Designing a nanobody against a helix-turn-helix domain

A surface that mixes aromatic and aliphatic side chains with charged ones poses a chemical problem. A binder gains by covering the nonpolar parts, but any charge it covers loses water and needs a new partner. The site considered here, spread over the helices, strands and loops of a helix-turn-helix domain-containing protein, was such a surface. All structures and binding outcomes below were predicted by computation, and none came from an assay.

The target sequence, possibly one domain of the full protein, was: MTKVLQLENTNALEFKTEILEGIKVYLNDFVATLQPETDQLLTREQTAKMLSVSLVTLWDWTRKDIIPAYRIGNKIRYKKSEVLKSLNQKNRFD

The starting nanobody, which had no reliably predicted binding mode, was: QVQLVESGGGLVQAGDSLTLSCAASGRTDSDYEMGWFRQHPGKEREFVASIYLGGGYPYYADSVKGRFTISRDDVKNMVYLQMNSLKPEDTAVYYCAAAEGWAPVNRPSWWDYWGQGTQVTVSS

The two are predicted to dock like this:
Amino acid sequence: MTKVLQLENTNALEFKTEILEGIKVYLNDFVATLQPETDQLLTREQTAKMLSVSLVTLWDWTRKDIIPAYRIGNKIRYKKSEVLKSLNQKNRFD
Amino acid sequence: QVQLVESGGGLVQAGDSLTLSCAASGRTDSDYEMGWFRQHPGKEREFVASIYLGGGYPYYADSVKGRFTISRDDVKNMVYLQMNSLKPEDTAVYYCAAAEGWAPVNRPSWWDYWGQGTQVTVSS
């Protein structure tokens, strides 16, 4: 055990939690500021490929609002950043 | 561009069946979601049923599931809504609708093409 950890376990846990929460906020902001890719609009085909699902599956997810979709004119598009979030939600408890 | 014309509405008794038809023209391919919405008096349009013409399966609102069937005839460019076991609560103006590609079913504003509507009245 290091001297840092000899702080009360409650204080160390609170400090760790606060740091992790701050890192999450910073990473989300940092990713948003980097992103030509997160600003990209994907077609249905590109989105299905990125998610490794069939077009029928993506259609089903779209009609059910499981994955957010947008319109540009009459064309459906998906934001790459939101598609990537959908991949990562498998690794999150919800 | 895409034009939709509904037919088959009318006055029926509770428990009866009715088939609505939607003639579609102006499509250049099969990449359309087509479906039916309805509008009860004094209410907003609500989703009833849809089918993706490019190869999807039908989707239904819970209130009509098991009673209504959407189908299509690609040769005639028709979409049908078979309505069985009709209830007074099914009384509404029924609209055929279409969107290029796919559309969320709970967002009528997403659908670009609408027919004029056909009245279905179910008396008790």

Residues are numbered sequentially along each chain, not by an antibody scheme. Each mutant was made from the running best and compared with it.

1. Y59F+P108L greatly improved predicted binding over the starting design and became the running best. A well-defined complex appeared, with the binder's F59, in CDR2, lying against target R63 and K64. Phenylalanine lacks tyrosine's hydroxyl and may have suited the hydrocarbon stems of these side chains. L108, in CDR3, made no persistent contact but could have altered the loop's shape, so neither edit could be credited alone.

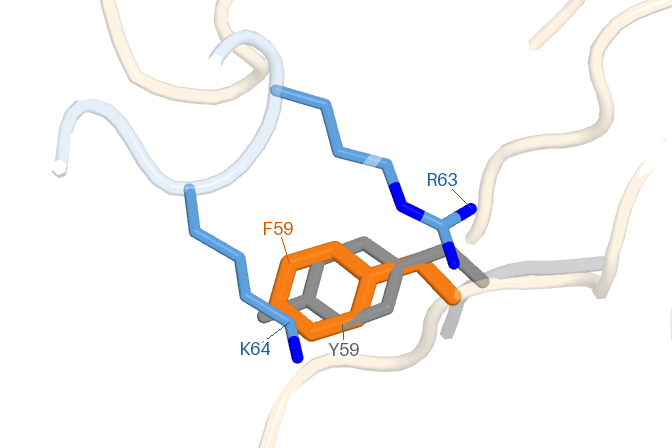
Y59F is shown beside target R63 and K64, with the old side chain gray, the new one orange and target residues blue, as in all the close-ups. The close-ups each come from a single predicted structure, whose polar contacts are dashed; the text follows the consensus of the predictions, so the two can differ.

2. With G55A+Y57D, predicted binding was sharply reduced. In CDR2, G55 had grazed target W59, and the backbone of Y57 had hydrogen-bonded to target R63. The mutant could not be placed reliably. The added methyl group may have strained the loop, or aspartate may have been a poor substitute for a ring, but the effects were not separated.

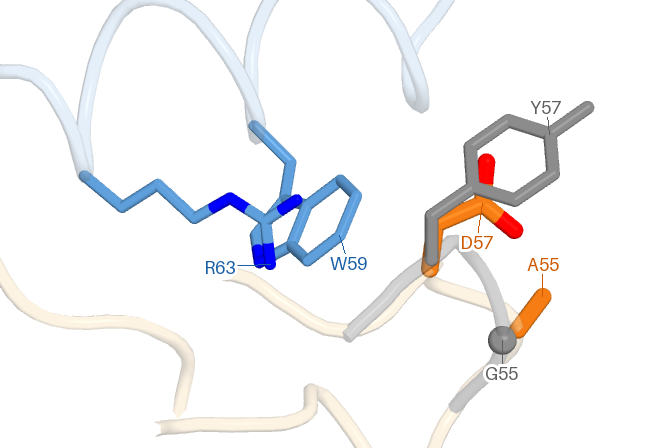
G55A and Y57D are shown with target W59 and R63.

3. Y57F alone reduced predicted binding. The phenylalanine rested on target V56 and W59, but the backbone hydrogen bond to target R63 was gone. Since the edit removed only a side-chain hydroxyl, the loop had probably shifted, and the new packing apparently did not repay the loss.

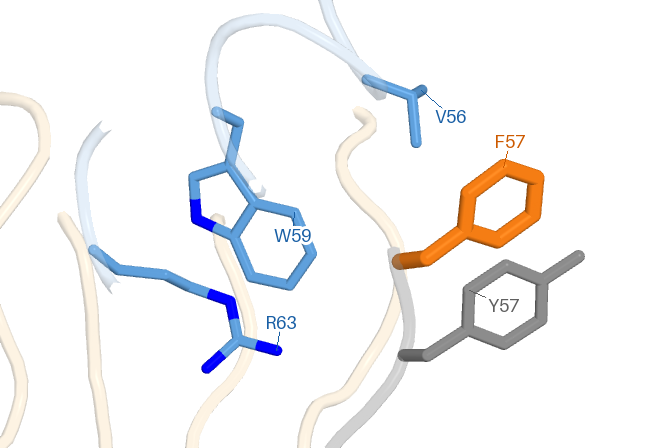
Y57F is shown with target V56, W59 and R63.

4. S50R reduced predicted binding severely. The small CDR2 serine had only brushed target R63, and with arginine in its place no dependable complex was found. A long, positive side chain beside another arginine plausibly brought both crowding and repulsion.

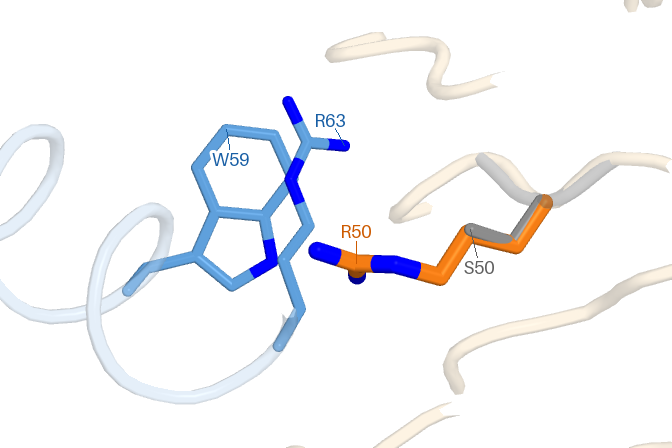
S50R, laid onto the earlier design's pose, is shown with target W59 and R63.

5. Predicted binding was improved by Y57W, which was carried forward. Like phenylalanine, tryptophan gave up the backbone bond to target R63, but its larger ring system covered target L55 as well as V56 and W59. Elsewhere, binder E33 gained a salt bridge and S50 a hydrogen bond to target R63, while binder F59 met target W59. Fuller coverage of this nonpolar helical patch may have seated the neighbouring residues better.

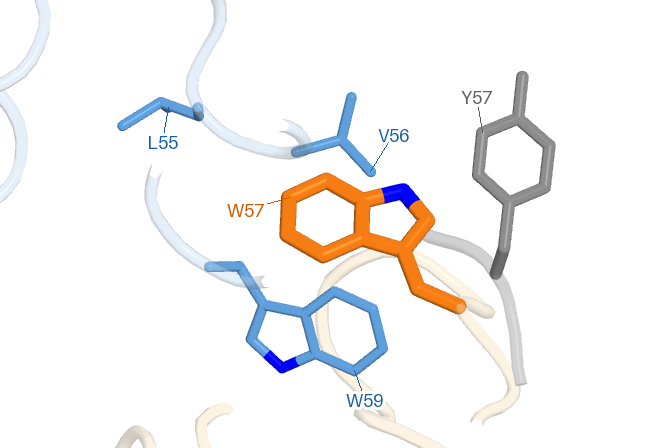
Y57W is shown with target L55, V56 and W59, with the old binder laid onto the new pose.

6. R107L reduced predicted binding. The CDR3 arginine had formed a salt bridge with D65, in a target loop, and a hydrogen bond to the backbone of target A69. Leucine could supply neither and found no lasting contact, which suggested that this spot called for a polar partner.

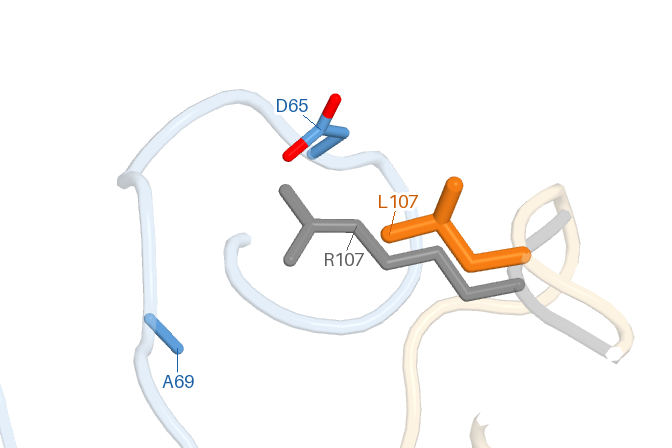
R107L is shown with target D65 and A69.

7. The W110F mutant also had reduced predicted binding. This CDR3 tryptophan had lain across target A69, Y70, R71 and I76. Phenylalanine kept the packing on Y70 and R71 and the bond from its backbone to R71, but no longer reached A69 or I76. The smaller ring probably covered too little of the target's strands.

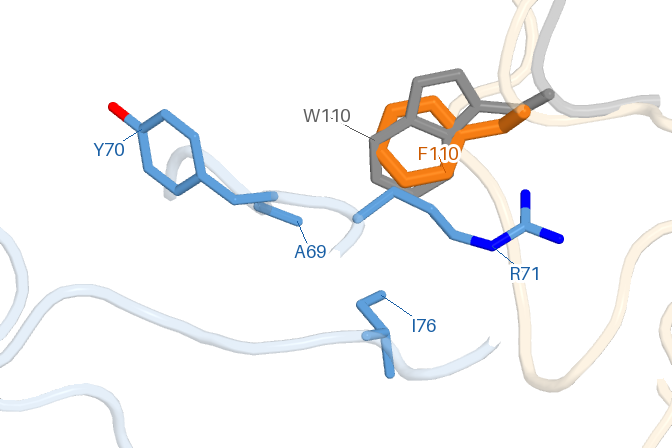
W110F is shown with target A69, Y70, R71 and I76.

8. For E33D+S109L, predicted binding was reduced. In CDR1, aspartate preserved the glutamate's hydrogen bond to target W59 and its salt bridge and packing with target R63, but, being a methylene shorter, no longer packed on W59. Position 109, in CDR3, only skimmed target R71 as either serine or leucine. The shorter acid was a plausible cause, although the leucine could not be excluded.

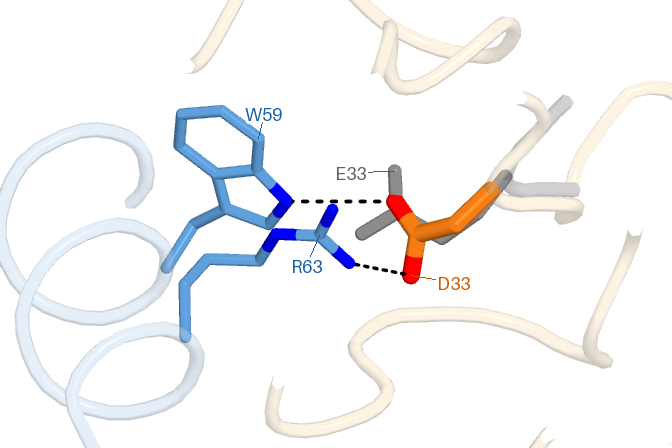
E33D is shown with target W59 and R63.

9. E33L caused a large reduction in predicted binding and left no trustworthy model of the complex. Leucine offered hydrocarbon for packing, but could neither accept a hydrogen bond from target W59 nor pair with target R63. The carboxylate therefore appeared to be the essential part of the glutamate.

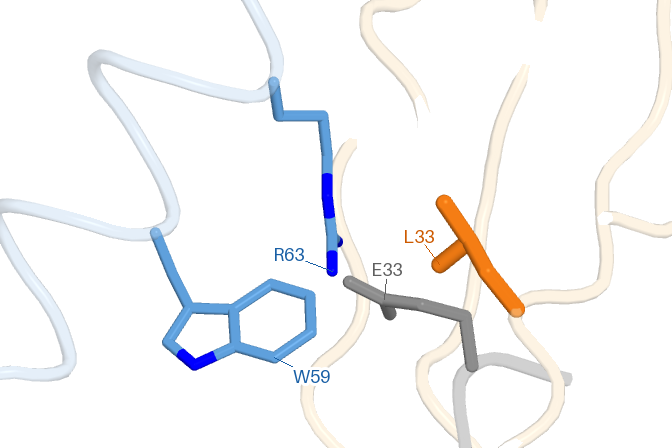
E33L is shown with target W59 and R63.

10. R107Y reduced predicted binding. Tyrosine hydrogen-bonded to target D65, but the salt bridge and the bond to the backbone of target A69 were lost, as was a main-chain hydrogen bond between binder V105 and target R63. Taken with R107L, this suggested that the position needed positive charge, for which a neutral donor was not enough.

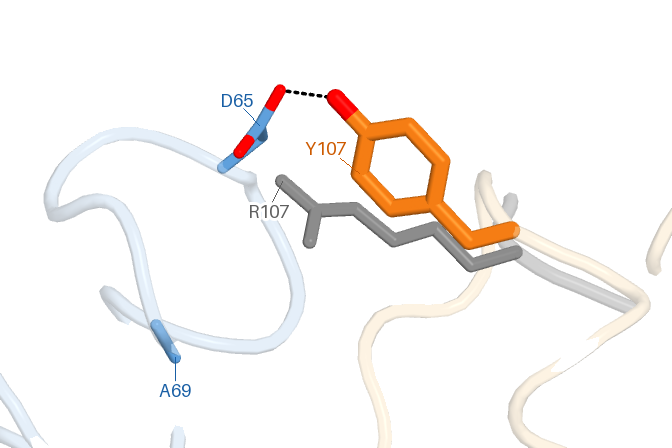
R107Y is shown with target D65 and A69.

11. Y52W left predicted binding essentially unchanged, and the running best kept its tyrosine. Either ring at this CDR2 position packed against target W59. The extra area of tryptophan found no further partner, which may explain why it brought no gain.

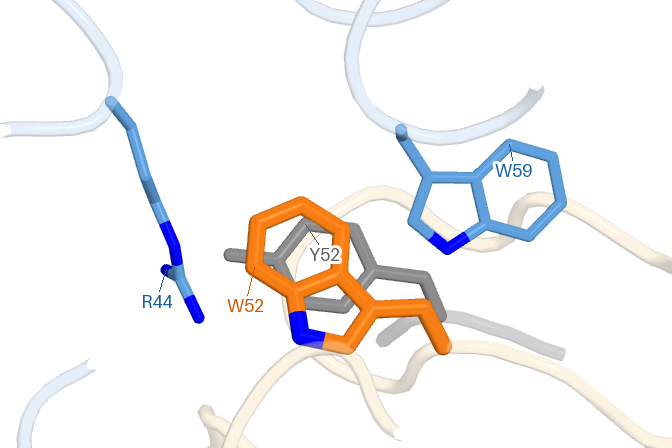
Y52W is shown with target R44 and W59.

12. Y52L reduced predicted binding markedly. Where tyrosine had leaned on target W59, leucine yielded no credible bound arrangement. Because tryptophan had been tolerated, the position seemed to require a broad aromatic face, and hydrophobicity alone did not suffice.

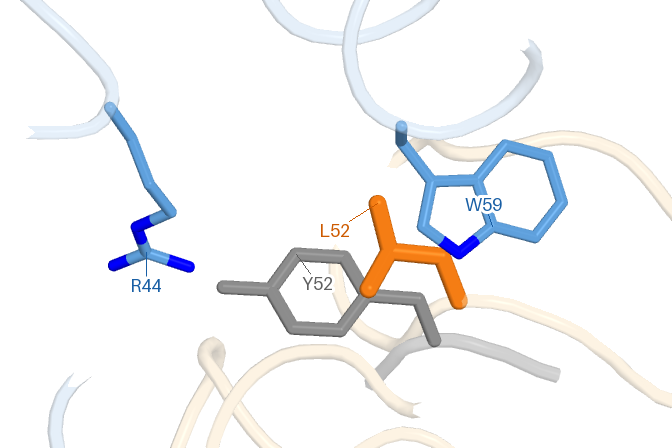
Y52L is shown with target R44 and W59.

13. Predicted binding was heavily reduced by E33V. Valine held none of the glutamate's contacts with target W59 and R63. Target R63 also lost its hydrogen bonds with binder S50 and the backbone of binder A103, along with its packing against binder V105. The glutamate had probably held this arginine where the other binder residues could reach it.

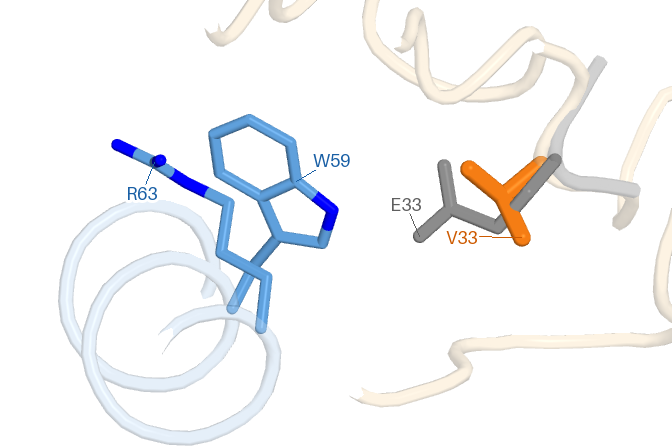
E33V is shown with target W59 and R63.

14. A103T improved predicted binding and joined the running best. This CDR3 residue bonded to target R63 through its backbone both before and after. The gains lay elsewhere: binder D31 and E100 formed salt bridges with target K75, and the backbone of binder G101 bonded to target R44, although binder W110 slipped off target A69. The branched threonine may have favored a different loop shape, but its own contacts did not explain the result.

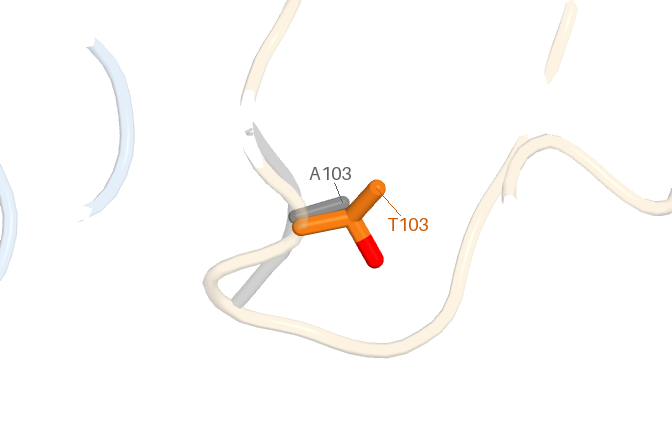
A103T is shown with no target residue close enough to be drawn.

15. W57Y+W111Y greatly reduced predicted binding. Y57 still touched target W59 and gained a hydrogen bond to target D60, but left target L55 and V56 uncovered. Position 111, in CDR3, traded a glancing contact with target R63 for one with target R71. Binder W102, P104 and W110 gained contacts with target Y78, T62 and A69, respectively. However, the binder lost the D31 salt bridge to K75, the G101 bond to R44 and the packing of E33 on R63. The outcome agreed with the earlier preference for W57, though W111Y may have contributed.

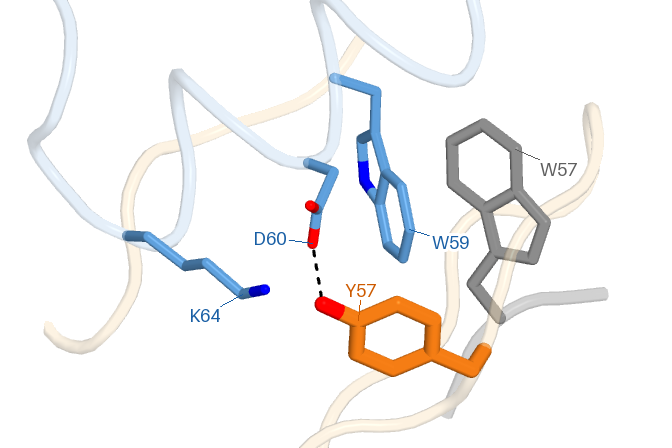
W57Y is shown with target W59, D60 and K64, with the old binder laid onto the new pose.

16. With P104L, predicted binding was much reduced. The CDR3 proline had sat against target D65, and the mutant had no convincing placement. Proline restricts the backbone, so it may have held its neighbours T103 and V105 in position to bond with target R63.

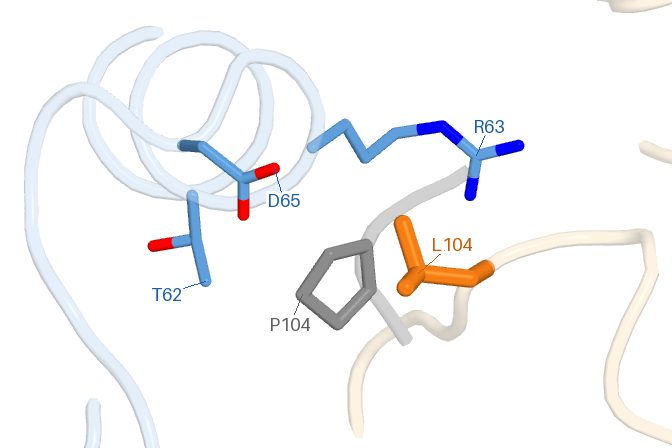
P104L is shown with target T62, R63 and D65.

17. E33W+S50W reduced predicted binding drastically, and no reliable complex remained. The edits removed the salt bridge and hydrogen bond that these residues had made with target R63, as well as the glutamate's bond to target W59. The bulky rings probably crowded the arginine while leaving its charge unpaired, although their separate effects were unknown.

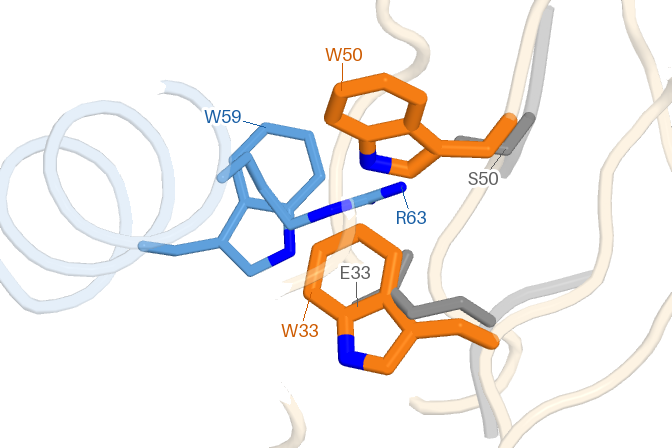
E33W and S50W, laid onto the earlier design's pose, are shown with target W59 and R63.

The best design overall was mutant 14, which carried Y57W+Y59F+A103T+P108L. Its interface was modelled with confidence, and its predicted binding was greatly improved over the start.

Its sequence was: QVQLVESGGGLVQAGDSLTLSCAASGRTDSDYEMGWFRQHPGKEREFVASIYLGGGWPFYADSVKGRFTISRDDVKNMVYLQMNSLKPEDTAVYYCAAAEGWTPVNRLSWWDYWGQGTQVTVSS

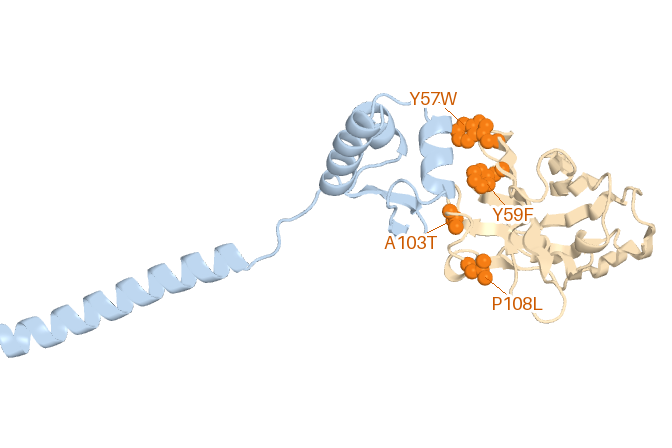
The whole final complex is shown with the target pale blue, the binder pale orange and the side chains that differ from the start as orange spheres.

The predictions favored a binder built around target W59 and R63. The nonpolar helical face bearing W59 was best covered by aromatic residues: tryptophan at binder position 57, tyrosine or tryptophan at 52, and F59, which arrived together with L108. Binder W102, never varied, also packed broadly on target R44, L55, L58, W59, T62 and I76. Target R63 was best met by an acid at binder position 33, a small serine at 50, and the backbones of T103 and V105, with proline between them.

Around this centre, the models favored arginine at binder position 107 opposite target D65, and tryptophan at 110 over the target's strands. Binder D31, E100 and D112 paired with the basic target residues R44, K75 and R71, though none was tested by an edit. The changes to avoid, on these predictions, were nonpolar residues at binder position 33, bulk or positive charge at 50, an aliphatic residue at 52, smaller rings at 57 or 110, and loss of the proline at 104 or the charge at 107.